User: The target is a MmcQ/YjbR family DNA-binding protein from Bacteroidales.

Target sequence: MNIEEYRDYCVGLKGAEECFPFGGDTLVYKVLGKMFTYAGLEPRDGRFIANMKCDTEWSAELMERYSGITFGYHSDKKYWITVELESDVPDELIRRLISHSIDEVVKKMPKKAQRLYREM

Starting nanobody, numbered sequentially like the target: QVQLQESGGGLVQPGGSLRLSCAASGRITGRYAASWFRQAPGKEREFVAVAGARDGLTFYADSVQGRFTVSRDDAKNTVYLQMNSLKPEDTAVYYCAIIMKIPGGRWRRYWGQGTQVTVSS

Reply: The structures are computed rather than measured, as is every verdict on whether a mutation strengthens, weakens or maintains binding.

User: What does G to F at position 52, in the binder's CDR2, do?

Reply: Predicted affinity falls sharply. G52 only grazes target L116, and with phenylalanine the model finds no reliable binding arrangement. A bulky ring probably cannot fit where glycine sat. The starting design remains the running best.

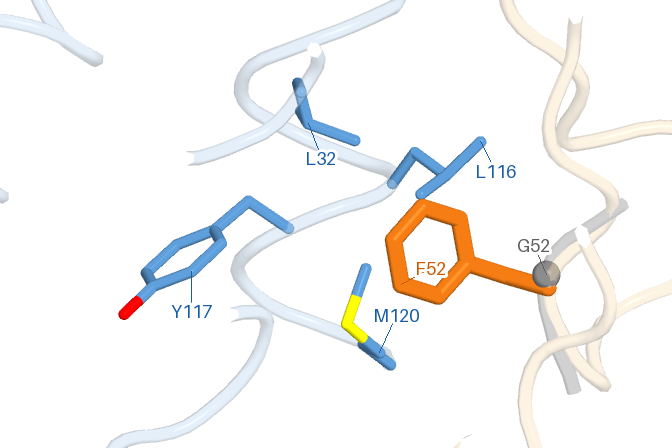
G to F at position 52, overlaid on the earlier design's pose near target L32, L116, Y117 and M120, with the old side chain gray, the new one orange and target residues blue. These views use one predicted model apiece and draw its polar contacts as dashes; the text follows the consensus of the predictions, so the two can differ.

User: How about R to K at position 106, in CDR3?

Reply: This mutation is predicted to be harmful and is dropped. R106 forms a salt bridge with target D8, hydrogen-bonds to its backbone and rests against G12. Lysine keeps only the salt bridge, so in this design arginine's broader tip may offer something beyond charge.

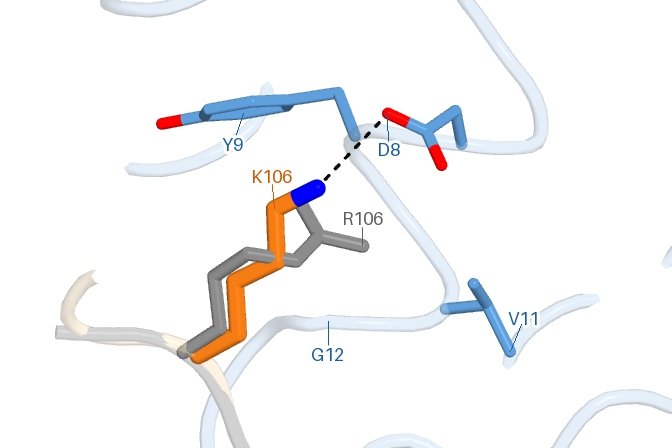
R to K at position 106, beside target D8, Y9, V11 and G12.

User: And F to M at position 59, in CDR2?

Reply: Computed binding goes down a long way, so F59 stays. Its ring lies against target P110 and A113, whereas methionine trades P110 for L32. Binder R45, F47 and R54 also lose contacts with target E18, G33 and E119, respectively. A flexible chain seems a poor substitute for a flat ring stacked on proline.

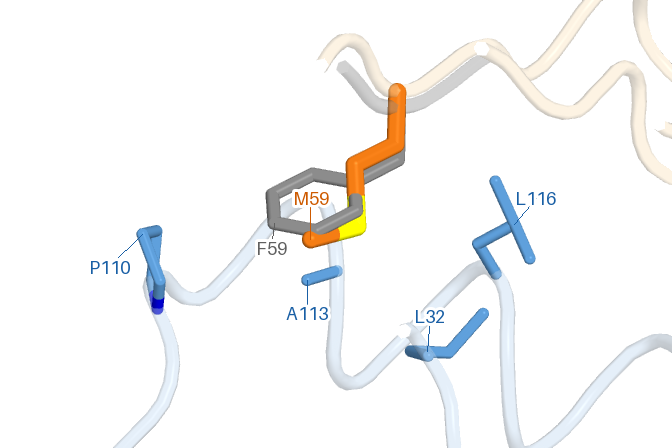
F to M at position 59, with target L32, P110, A113 and L116.

User: What happens with A to P at position 53, also in CDR2?

Reply: Predicted affinity rises, and this mutant becomes the running best. Alanine hardly reaches target M120, while proline nestles against both E119 and M120. Its compact ring may fill the gap while also stiffening the loop.

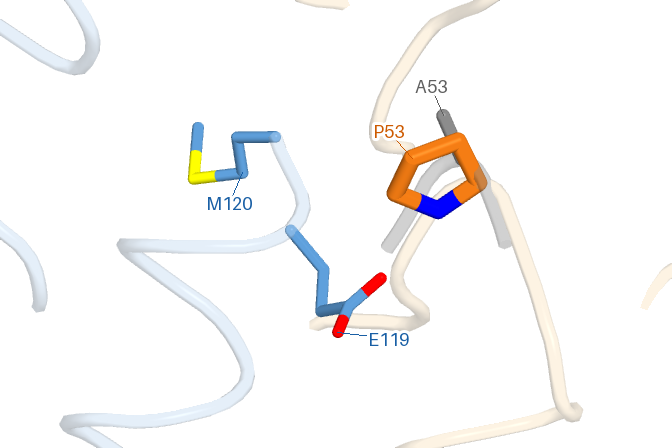
A to P at position 53, next to target E119 and M120.

User: With P53 in place, what about F to I at position 59?

Reply: The mutant is less likely to bind, by the model, and is set aside. Isoleucine touches target K112, A113 and L116 but gives up P110. Binder F47 also loses target G33, and binder W107 loses M120. As with methionine, hydrophobicity alone appears insufficient.

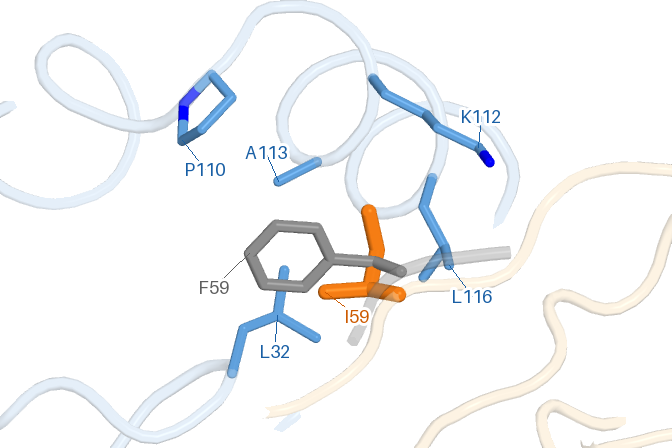
F to I at position 59, among target L32, P110, K112, A113 and L116.

User: How does R to H at position 106 fare?

Reply: It is predicted to be very harmful, so arginine stays. Histidine merely brushes target G12, losing the salt bridge and hydrogen bond to D8, and binder R45 loses its bond to target E18's backbone. A short, mostly neutral ring may suit this spot poorly, though the D8 loss need not be the whole cause.

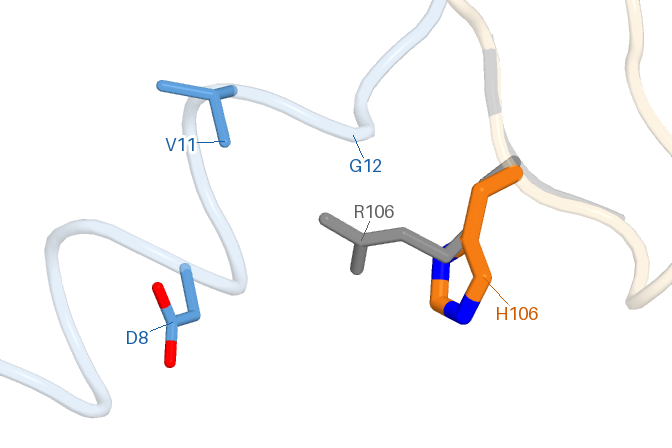
R to H at position 106, near target D8, V11 and G12.

User: What about P to M at position 53?

Reply: Computed binding goes down, and proline is retained. Methionine still meets target M120 but not E119, while binder I99 loses target G15 and binder W107 loses M120. The longer chain may crowd its neighbors, and it lacks proline's backbone restraint.

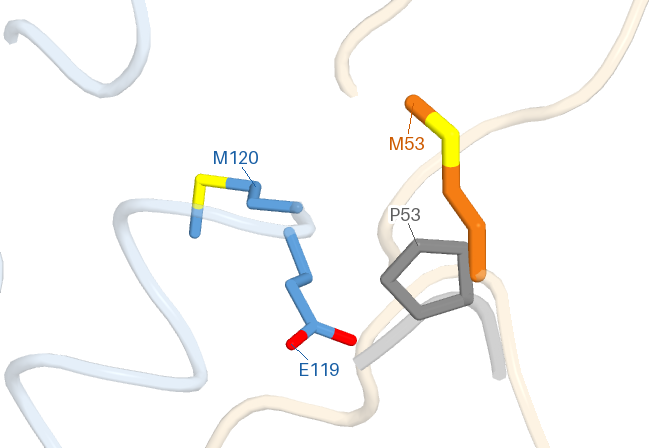
P to M at position 53, with target E119 and M120.

User: What does R to Y at position 31, in CDR1, do?

Reply: Predicted affinity holds about level, and the running best is unchanged. Arginine has only a glancing contact with target E119, whereas tyrosine hydrogen-bonds to its backbone. Binder P53 loses its packing against that same residue, so gain and loss may cancel.

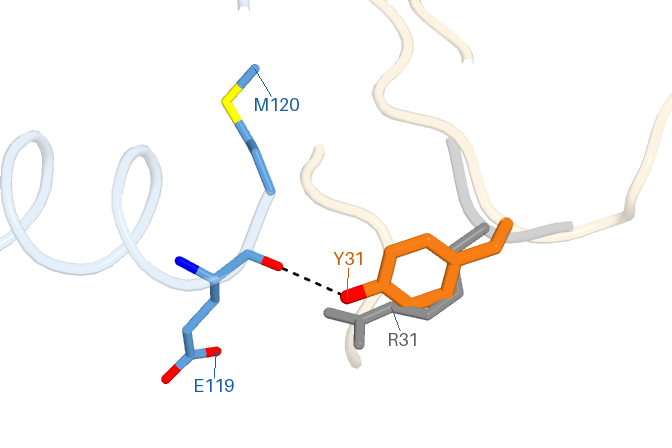
R to Y at position 31, beside target E119 and M120.

User: And L to Y at position 57, in CDR2?

Reply: The model makes this mutant less likely to bind, so L57 remains. Leucine sits against R115 and L116 on a target helix, while tyrosine leaves both for E119. Leucine's smaller, branched shape probably fits better against L116 and the nonpolar stem of R115.

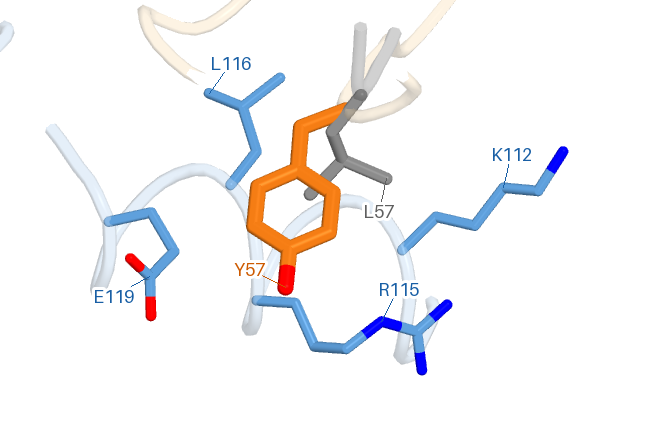
L to Y at position 57, with target K112, R115, L116 and E119.

User: How about F to W at position 59?

Reply: This is predicted to be harmless, though no improvement, and F59 is kept. Tryptophan covers target P110 and A113 as phenylalanine does, which supports a preference for an aromatic face here. Binder R45 loses its salt bridge to target E17 and its bond to E18's backbone at no evident cost.

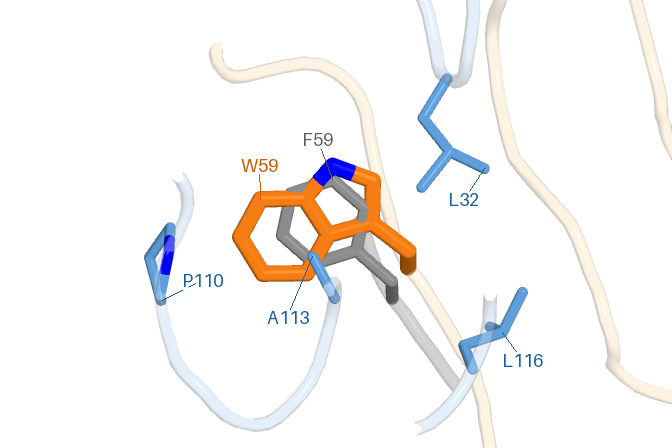
F to W at position 59, near target L32, P110, A113 and L116.

User: What comes of R to H at position 31?

Reply: Computed binding stays about the same, and the mutation is not adopted. Where arginine skims target E119, histidine hydrogen-bonds to its backbone and leans on M120. These added contacts do not explain the flat result, but position 31 looks tolerant.

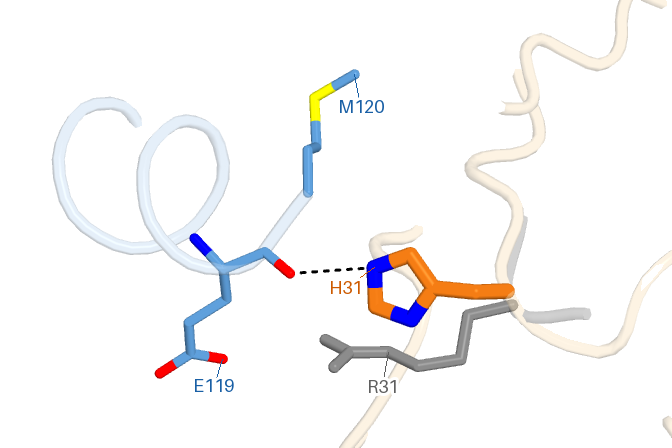
R to H at position 31, next to target E119 and M120.

User: What about I to K at position 99, in CDR3?

Reply: Predicted affinity falls steeply, so the mutant is discarded. Isoleucine sits against target G15 and M120, and with lysine no dependable complex emerges. A long, charged side chain is probably hard to accommodate in this enclosed spot.

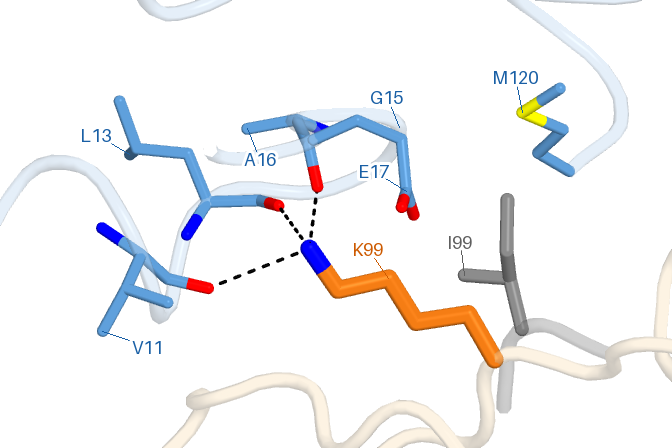
I to K at position 99, among target V11, L13, G15, A16, E17 and M120.

User: And W to Y at position 107, in CDR3?

Reply: The mutant is about as likely to bind, by the model, and W107 stays. Tyrosine preserves the main-chain hydrogen bond with target G12 and the packing along L13 and K14, losing only M120. The smaller ring apparently covers enough of this target loop.

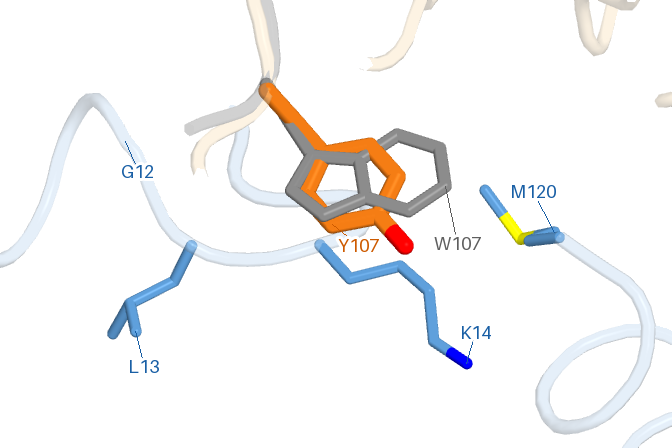
W to Y at position 107, with target G12, L13, K14 and M120.

User: What does W to N at that position do?

Reply: Computed binding drops heavily, and the mutation is rejected. Asparagine keeps target K14 but loses L13, M120 and the G12 hydrogen bond. Binder F59 gains target L32, but binder R106 releases target D8 and binder R45 loses its bridge to E17. An aromatic ring probably holds this stretch of CDR3 against the target.

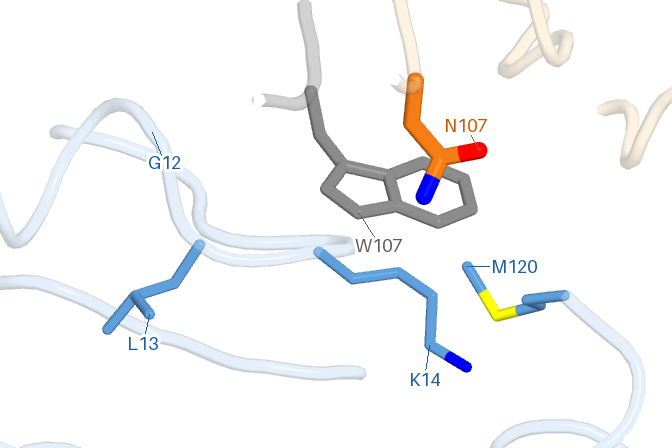
W to N at position 107, beside target G12, L13, K14 and M120.

User: How does I to N at position 99 fare?

Reply: It is predicted to be helpful, and N99 joins P53 in the running best. Isoleucine's packing against target G15 and M120 gives way to a hydrogen bond with G15's backbone. Binder R31 gains a bond to target M120's backbone and binder F59 reaches L32, while binder R45 loses its bridge to E17. Unlike lysine, a short, neutral amide seems able to fit here and pair with the target's main chain.

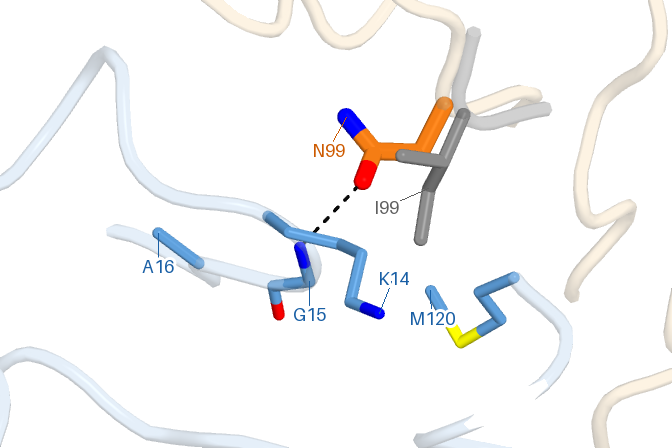
I to N at position 99, near target K14, G15, A16 and M120.

User: With N99 present, what about W to Y at position 107?

Reply: Predicted affinity again hardly moves, so tryptophan is retained. Tyrosine reproduces its contacts with target G12, L13, K14 and M120, and adds a hydrogen bond to M120's backbone. The shared aromatic surface seems to matter more than that extra bond.

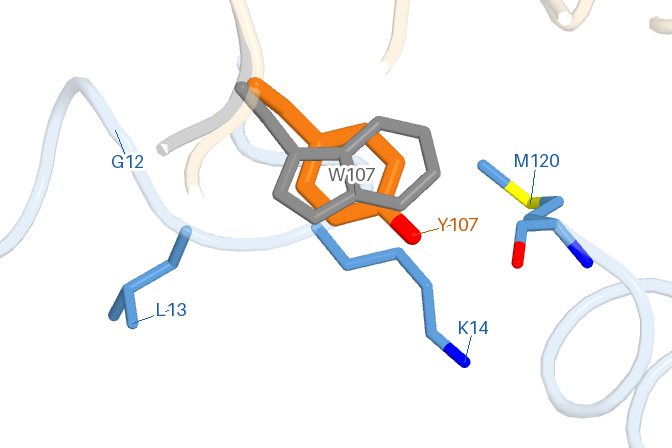
W to Y at position 107 in the N99 design, with target G12, L13, K14 and M120.

User: And R to K at position 106 in this design?

Reply: Here it is predicted to be harmless, without displacing the running best. Lysine gives up arginine's packing, hydrogen bond and salt bridge with target D8, and only skirts G12. The contacts do not explain why this is tolerated when the same mutation was predicted to hurt the starting design. The value of R106 may depend on the rest of the interface.

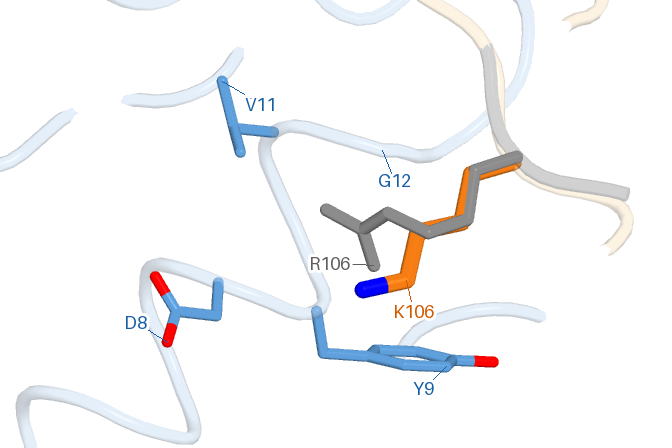
R to K at position 106 in the N99 design, beside target D8, Y9, V11 and G12.

User: What happens with R to I at position 109, in CDR3?

Reply: Computed binding is essentially unchanged, and R109 stays. Arginine hydrogen-bonds to the backbone of target G15 and A16, whereas isoleucine's nonpolar side chain scarcely meets A16. In the binder's framework, R45 regains its salt bridge to target E17 and W111 settles against E17 too, possibly compensating.

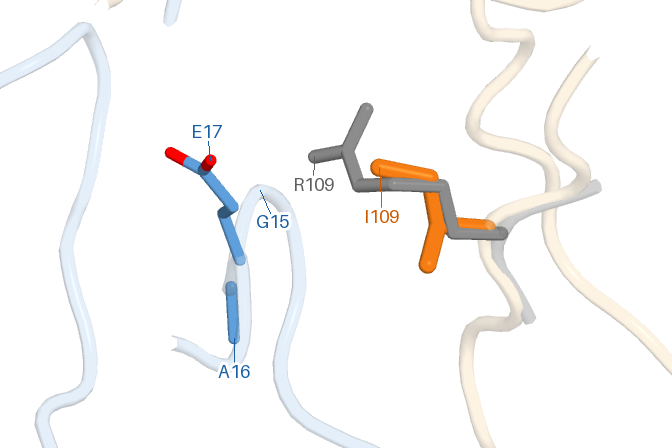
R to I at position 109, with target G15, A16 and E17.

User: Which design comes out best overall?

Reply: It combines A to P at position 53 with I to N at position 99. It has a confidently modelled interface and is predicted to bind far better than the starting nanobody.

Final sequence: QVQLQESGGGLVQPGGSLRLSCAASGRITGRYAASWFRQAPGKEREFVAVAGPRDGLTFYADSVQGRFTVSRDDAKNTVYLQMNSLKPEDTAVYYCAINMKIPGGRWRRYWGQGTQVTVSS

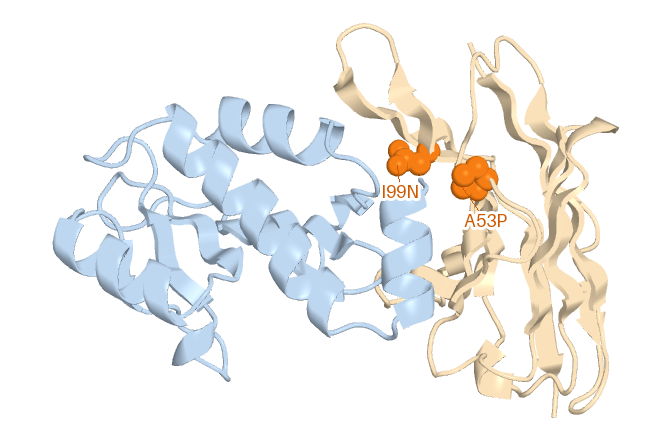
The whole final complex, with the target pale blue, the binder pale orange and the side chains that differ from the start as orange spheres.

User: What does this target want from a binder?

Reply: The predictions favor close-fitting CDR2 side chains around the target's C-terminal helix: glycine at 52, proline at 53 beside target M120, leucine at 57 against R115 and L116, and phenylalanine or tryptophan at 59 over P110 and A113.

In CDR3, they favor a short, neutral hydrogen-bonding residue such as asparagine at 99 for target G15's backbone, and tryptophan or tyrosine at 107 along L13 and K14. Arginine at 106, facing target D8, is the safest choice, with lysine tolerated only in the later design. Binder positions 31 and 109 accept the substitutions tried. Framework F37, E44 and F47 also contact the target but were never varied.

The predictions argue against bulky rings at 52 and 57, methionine at 53, lysine at 99, histidine at 106, and giving up the aromatic ring at 59 or 107.